# Fitting a nanobody around a phenylalanine on a lipoate–protein ligase

A phenylalanine sits in a loop of this target, with an aspartate, a tyrosine and a glutamate close by. The protein is a lipoate–protein ligase from the TACK group of archaea, possibly just one domain of it, and the binder was a nanobody.

Target sequence: MSKTGFSIHKARKGLIKCRVEYDPSRKIILKVDITGDFFLYPEDSLSVLMDRLKGVSIDRNEIAKVIRDVFNEYKVSHPGIEIDDFVKVIYESTLGEVDA

Starting nanobody: QVQLQESGGGLVQAGGSLRLSCAASGSSVSRYTMGWYRQAPGKLRELVAAINRSGATIYADSVKGRFTISRDNAKNTVYLQMNSLKAEDTAVYYCNALDTSTFPPRAYWGQGTQVTVSS

Folding the sequences together gives this model.
């Protein structure tokens, strides 16, 4: 059924903590919780990102595309954090002990 | 809930300095990303500087090298040191505390303090 993974990633000006609930058989993200200590503006853009990641394929390029789309749409400022920092922590949260 | 009170604003000549203070009560500044915003007449409120819980700082490009944000946890106060002031720095300056422990994040604002830079 669903699995949950957790990862922590240190970026240049922040710490990103991520928990992902995912379906390993369909290889899709079901829920993403992102917390930590980093700069992201406007502040509510993180909630939009977490919502937009629901149903997304567990694939680095697909995850990156969703993040770029949200950040472009909401003109997100993310000083000290790169899009790849989010991609890494989200993707690594989908790596289980047993391959899906 | 945290309550925020700004002070230190006023009239200053271009090239001068001011230090703004943001005294917090009801909760510790160390629990929040603390920030200074400003709003000039007819313009949107903009972020000037912020300091996160671990002490990392960011600045708007227009103030880099001139303004410094700092935090004194013992006094529960955040500061904005403003040097080499320019007419375009004239604005109401607001202190902000951002609580990221909730979804959506909760923001708390001070009442603002006026900074006026004369030529």

Every structure and outcome here was computed, and none was checked by experiment. Numbering runs sequentially along each chain, without an antibody scheme. A script chose the edits, always in the nanobody, and each variant was compared with the parent sequence, meaning the best design up to that point.

## Variant 1

The edits were p.Thr33Ser in CDR1, p.Ile58Lys in CDR2 and p.Pro105Met in CDR3. Thr33 had rested on target Phe39, Ile58 on target Phe39, Tyr41 and Pro79, and Pro105 had grazed target Glu43.

The variant came out far behind in the prediction, with no reliable placement. Lysine's charge may have suited that ring-lined patch poorly, but no edit was isolated.

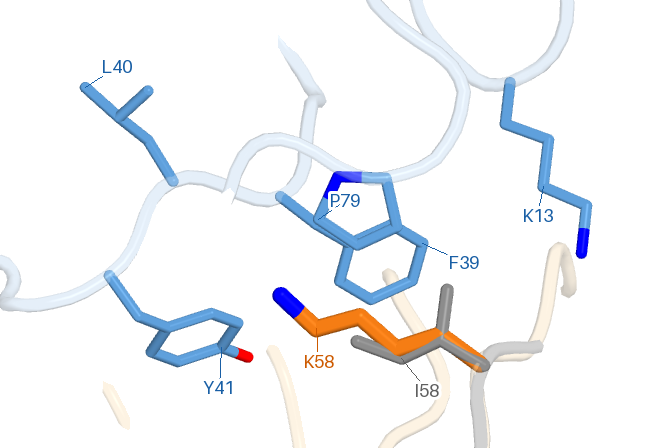
The p.Ile58Lys edit near target Phe39, Tyr41 and Pro79, with the old side chain gray, the new one orange and target residues blue. Here and below, any dashes link polar atoms that lie close in one sampled model; a bond that most other predictions lack is treated as absent in the text.

## Variant 2

This combined p.Thr57Ala, p.Leu98Phe and p.Phe103Leu. Thr57's backbone had hydrogen-bonded to target Lys13, Leu98 had met target Glu43, and Phe103 had lain against target Thr35 and Met50.

The prediction was about level, and the parent sequence stayed. Those contacts all survived, as makes sense for a bond needing only backbone and for two hydrophobic swaps. Leu103 also reached target Asp33, and nanobody Thr100 gained a backbone bond to target Gly36.

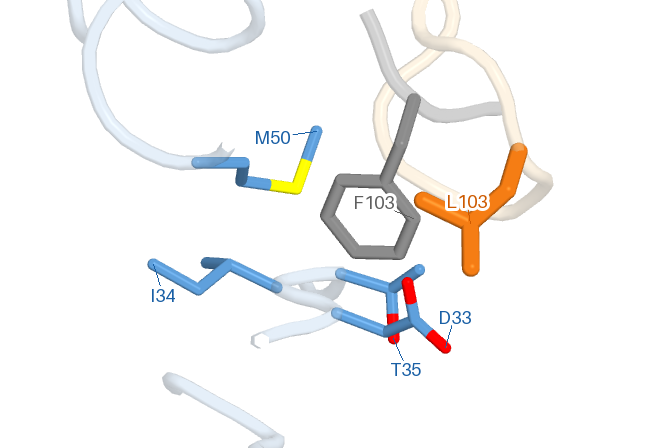
The p.Phe103Leu edit beside target Asp33, Thr35 and Met50.

## Variant 3

Next came p.Thr33Ser, p.Asn52Asp and p.Ala56Gly. All three old residues had touched target Phe39, Ala56 only lightly, and Asn52 had also met target Asp37.

A far weaker binder was expected, and no convincing complex emerged. Repulsion between nanobody Asp52 and target Asp37 was one possible cause.

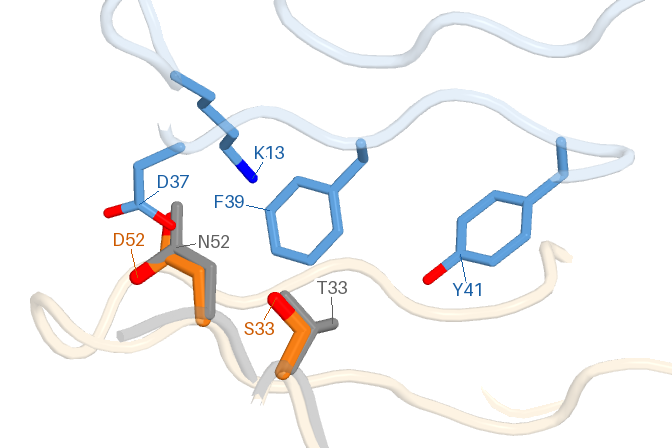
The p.Asn52Asp and p.Thr33Ser edits near target Asp37 and Phe39.

## Variant 4

A single edit, p.Ile58Leu, moved a methyl branch in the side chain touching target Phe39, Tyr41 and Pro79.

It fell far behind in the prediction, without a dependable binding geometry. The contacts did not explain so large a response to so small a change.

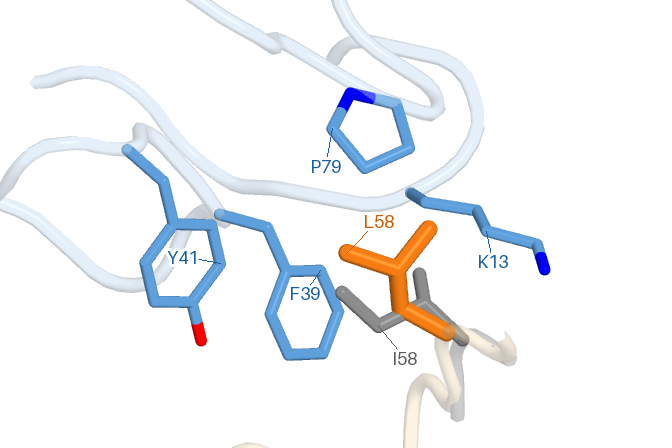
The p.Ile58Leu edit near target Phe39, Tyr41 and Pro79.

## Variant 5

In CDR3, p.Thr102Gly removed a side chain from a residue with no consistent target contact.

Predicted binding was essentially unchanged, and the edit was not kept. Glycine made no regular contact either, suggesting that this side chain mattered little.

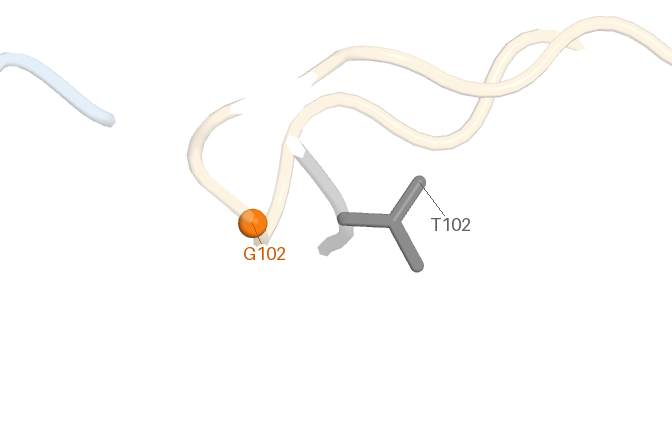
The p.Thr102Gly edit, with no target residue close enough to draw.

## Variant 6

Here the edits were p.Arg53Tyr, p.Ile58Trp and p.Pro104Arg. Arg53 had formed a salt bridge with target Asp37 and hydrogen bonds to it and target Gly36. Ile58 had covered the target's Phe39 patch, while Pro104 had brushed target Ser47.

The prediction put this variant far behind and could not place it reliably. The lost charge pair or tryptophan's bulk could have contributed.

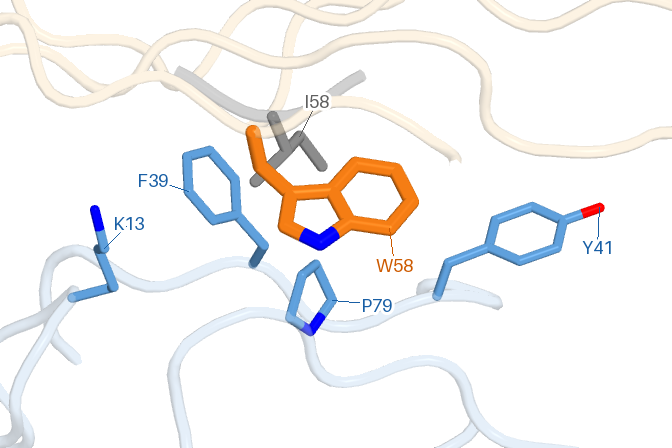
The p.Ile58Trp edit beside target Phe39, Tyr41 and Pro79.

## Variant 7

Three tyrosines arrived through p.Ala50Tyr, p.Asn52Tyr and p.Leu98Tyr. Ala50 and Asn52 had bordered target Phe39, Asn52 also touching target Asp37, and Leu98 had met target Glu43.

Binding was expected to be much weaker, with the docking left uncertain. Two large rings may have crowded the target's phenylalanine.

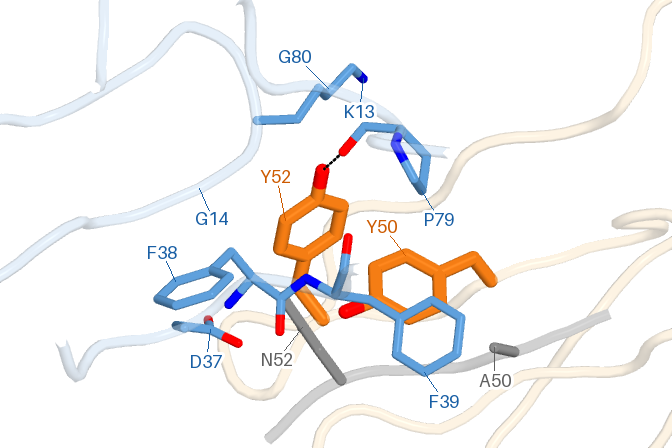
The p.Asn52Tyr and p.Ala50Tyr edits around target Asp37 and Phe39.

## Variant 8

With p.Leu98Glu, an acid replaced the leucine lying against target Glu43.

This came out far behind in the prediction, and no trustworthy arrangement was found. Two neighboring negative charges probably repelled each other, since phenylalanine had been tolerated here in variant 2.

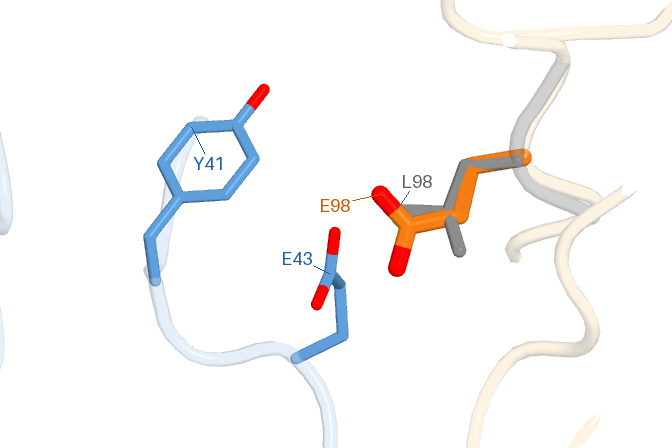
The p.Leu98Glu edit near target Tyr41 and Glu43.

## Variant 9

The edit p.Thr33Ile exchanged a hydroxyl for an ethyl group in a residue resting on target Phe39.

The variant came out ahead in the prediction and became the parent sequence. Ile33 touched both Phe39 and Asp37 of the target, and nanobody Thr100 gained a backbone bond to target Gly36. Isoleucine likely offered the aromatic ring more nonpolar surface while preserving threonine's branched shape.

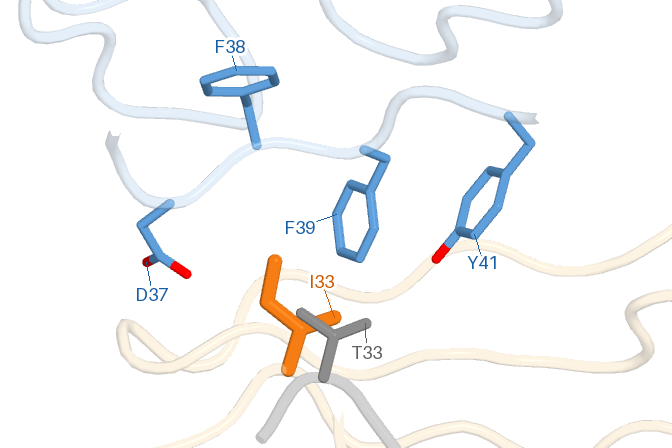
The p.Thr33Ile edit beside target Asp37 and Phe39.

## Variant 10

Through p.Ile58Gln, a polar amide replaced the hydrocarbon touching target Phe39, Tyr41 and Pro79.

It was expected to be a weaker binder. Gln58 kept Phe39 and Pro79 and hydrogen-bonded to target Lys13, but lost Tyr41. The new bond apparently did not repay the lost nonpolar contact.

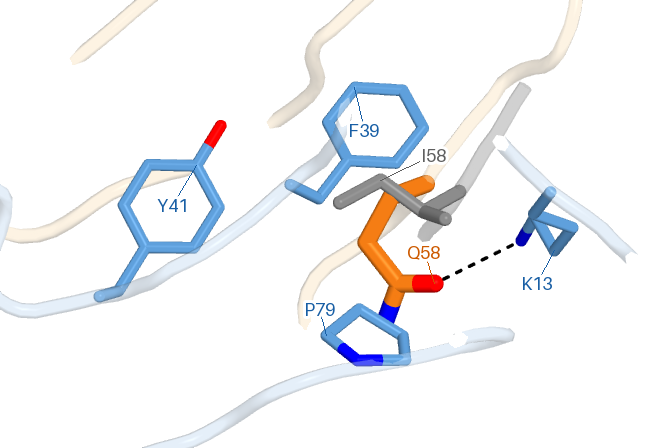
The p.Ile58Gln edit among target Lys13, Phe39, Tyr41 and Pro79.

## Variant 11

This one joined p.Ile58Leu, p.Leu98Arg and p.Pro104Ser. Ile58 had contacted target Phe39, Tyr41 and Pro79, Leu98 now only skimmed target Glu43, and Pro104 had no regular partner.

A stronger binder was predicted, and all three edits entered the parent sequence. Leu58 kept the same three partners, while neither Arg98 nor Ser104 held a lasting contact. The nanobody shifted: its Asn52 traded a hydrogen bond to target Asp37 for one to the backbone of target Lys13, and its Ser54 gained a bond to Asp37 and contact with Lys13. Nanobody Thr57 and Thr100 lost their backbone bonds to target Lys13 and Gly36, respectively.

Leucine alone had fared badly in variant 4, so its effect seemed to depend on the surrounding sequence. No single edit could take the credit.

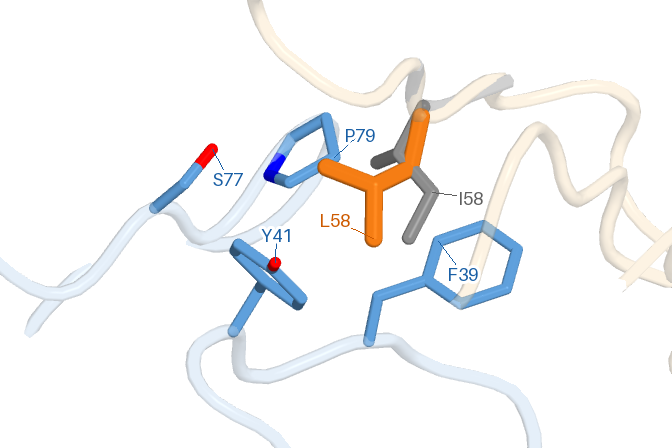
The p.Ile58Leu edit beside target Phe39, Tyr41, Ser77 and Pro79.

## Variant 12

The edits were p.Arg53Ser, p.Thr100Ser and p.Ser101Lys. Arg53 had lain against target Asp37 and bonded to it through the backbone. Thr100 had hydrogen-bonded to target Thr35 and Gly36, and Ser101's backbone to target Lys17.

This variant finished behind in the prediction. Ser53 kept only its backbone bond, Ser100 lost Thr35, and Lys101 retained its bond to Lys17. Either lost contact might have mattered, as might having two lysines side by side.

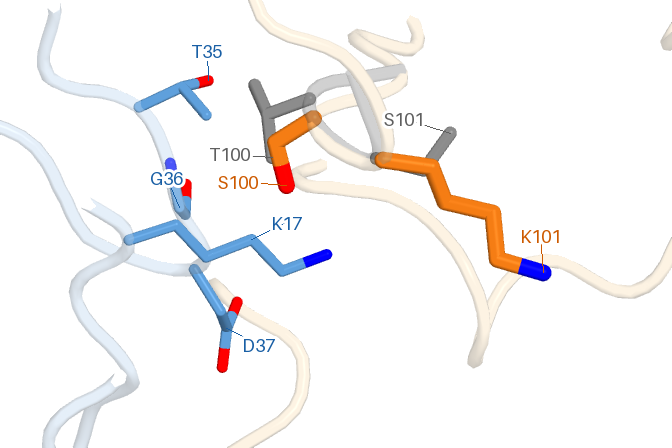
The p.Thr100Ser and p.Ser101Lys edits near target Lys17, Thr35 and Gly36.

## Variant 13

In p.Ile33Arg, a long, charged side chain replaced the isoleucine against target Phe39.

Predicted binding was far weaker, and the nanobody found no clear seat. Despite target Asp37 nearby, the position seemed to prefer something compact and nonpolar.

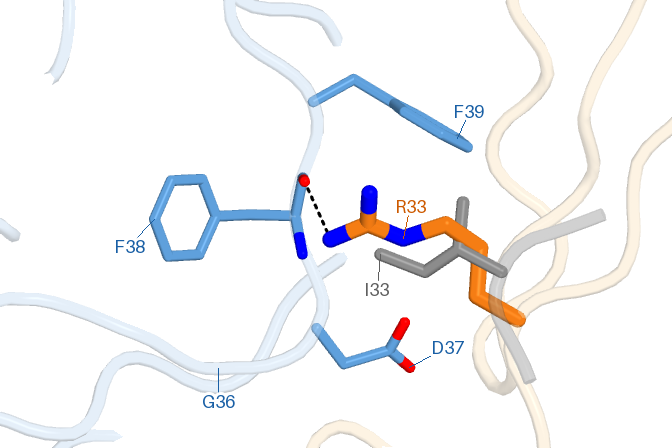
The p.Ile33Arg edit beside target Asp37 and Phe39.

## Variant 14

The edit p.Ile51Pro changed a CDR2 residue that only grazed target Phe39.

The prediction left it far behind, with no credible docking. Proline restricts the backbone and lacks an amide hydrogen, so it may have distorted the strand leading to the nanobody's contact residues 52 to 54.

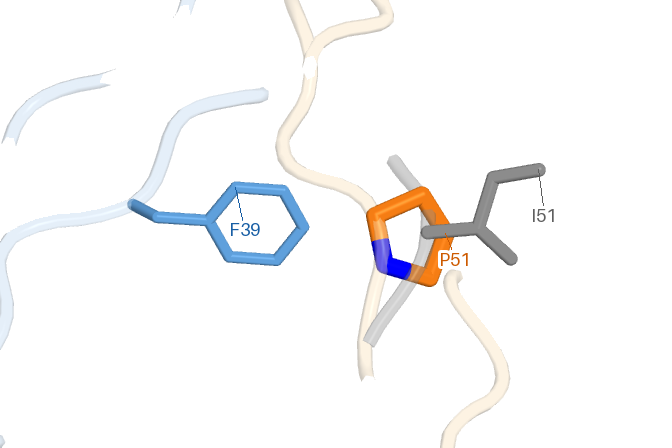
The p.Ile51Pro edit near target Phe39.

## Variant 15

With p.Thr57Asn, one polar residue replaced another in faint contact with target Phe39 and Pro79.

The two designs were roughly tied in the prediction, so the parent sequence remained. Asn57 was equally peripheral, which probably explained the tolerance. Nanobody Ala56 gained contact with target Phe39, while nanobody Thr102 lost a backbone bond to target Thr35.

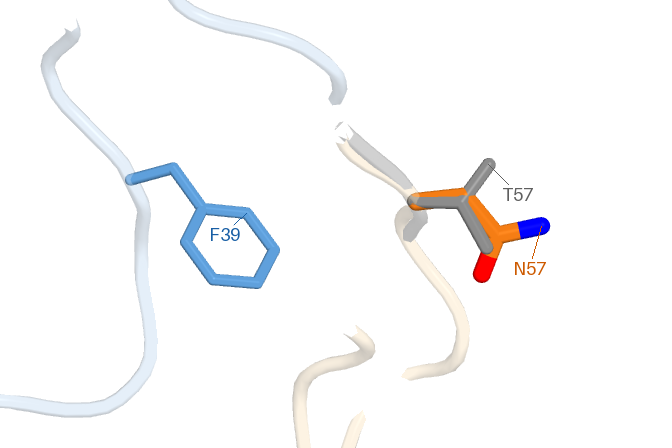
The p.Thr57Asn edit near target Phe39.

## Variant 16

This combined p.Ile33Thr, p.Ser54Ala and p.Leu58Met. Ile33 and Leu58 had both touched target Phe39, Leu58 also reaching target Tyr41 and Pro79. Ser54 had met target Lys13 and hydrogen-bonded to target Asp37.

A much weaker binder was expected, with no settled placement. Undoing variant 9's edit and removing serine's hydroxyl were plausible costs, though inseparable from methionine's effect.

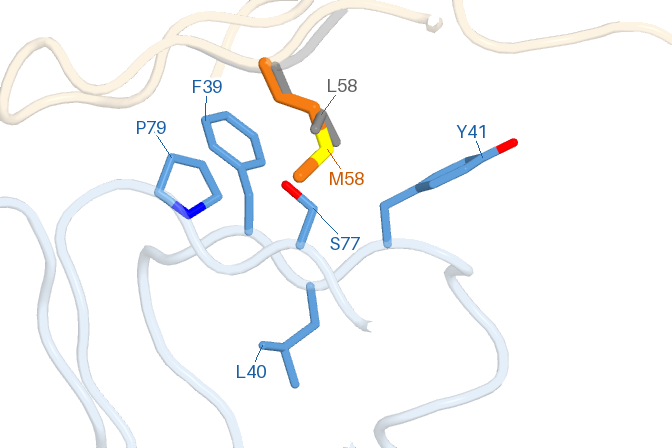
The p.Leu58Met edit beside target Phe39, Tyr41 and Pro79.

## Variant 17

Larger side chains came with p.Asn52Tyr, p.Ser54Arg and p.Leu58Phe. Asn52 and Ser54 had both engaged target Lys13 and Asp37, while Asn52 and Leu58 had bordered target Phe39.

It landed far behind in the prediction, lacking a believable complex. The added bulk may have overfilled the interface and disrupted its hydrogen bonds.

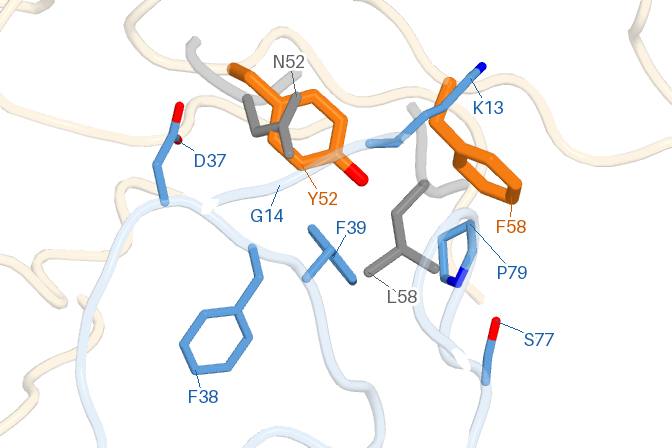
The p.Asn52Tyr and p.Leu58Phe edits around target Lys13, Asp37, Phe39 and Pro79.

## Variant 18

The edit p.Asn52Ala removed an amide that had hydrogen-bonded to the backbones of target Lys13 and Asp37, from a residue also touching target Phe39.

The variant was expected to bind far more weakly. Ala52 kept only the Phe39 contact, and nanobody Ser54 lost a hydrogen bond to target Asp37. Asparagine thus appeared to anchor the loop and position its neighbor.

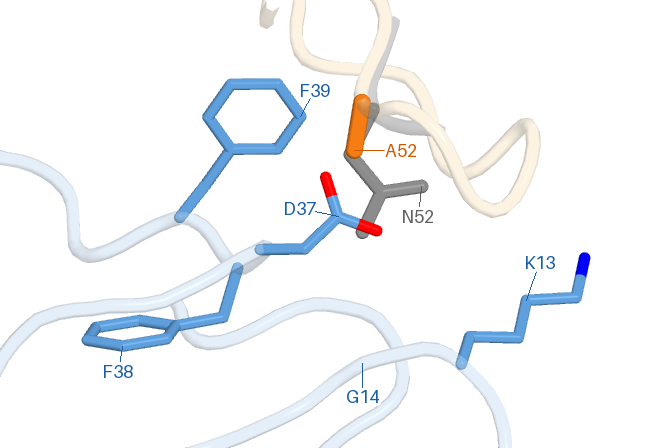
The p.Asn52Ala edit near target Lys13, Asp37 and Phe39.

## What the predictions favor

The best design was variant 11, carrying p.Thr33Ile, p.Ile58Leu, p.Leu98Arg and p.Pro104Ser. It came out far ahead of the start in the prediction, with a confidently modelled interface.

Final nanobody: QVQLQESGGGLVQAGGSLRLSCAASGSSVSRYIMGWYRQAPGKLRELVAAINRSGATLYADSVKGRFTISRDNAKNTVYLQMNSLKAEDTAVYYCNARDTSTFSPRAYWGQGTQVTVSS

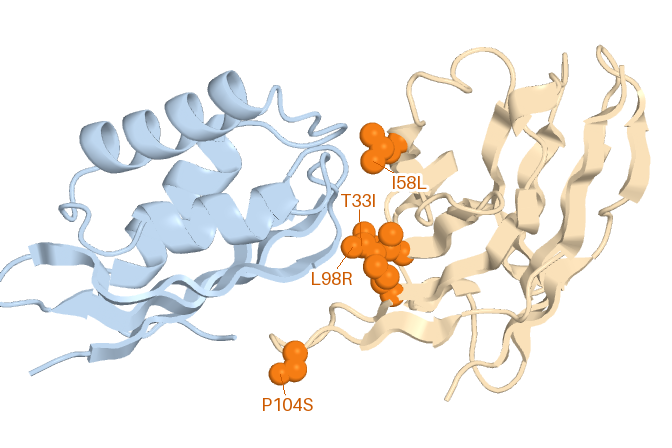
The final complex, with the target pale blue, the nanobody pale orange and side chains that differ from the start as orange spheres.

The predictions favored compact nonpolar side chains around target Phe39: isoleucine at nanobody position 33 and, depending on context, isoleucine or leucine at 58, reaching target Tyr41 and Pro79. Nanobody Ala50 also bordered the ring. Target Lys13 and Asp37 were best served by the small hydrogen-bonding side chains of nanobody Asn52 and Ser54, with the evidence clearest for Asn52.

In the final model, nanobody residues 100 to 102 hydrogen-bonded to target Lys17, Thr35 and Gly36, and nanobody Phe103 lay across the target's strands. Framework Tyr37 and Leu47 met target Glu43 and Tyr41, respectively. Nanobody positions 57 and 102 tolerated the side-chain changes tried.

The predictions argued against arginine at nanobody position 33, proline at 51, loss of the amide at 52, glutamine at 58 and an acid at 98 facing target Glu43. Large aromatics around target Phe39 also fared poorly, although they were only tried alongside other edits.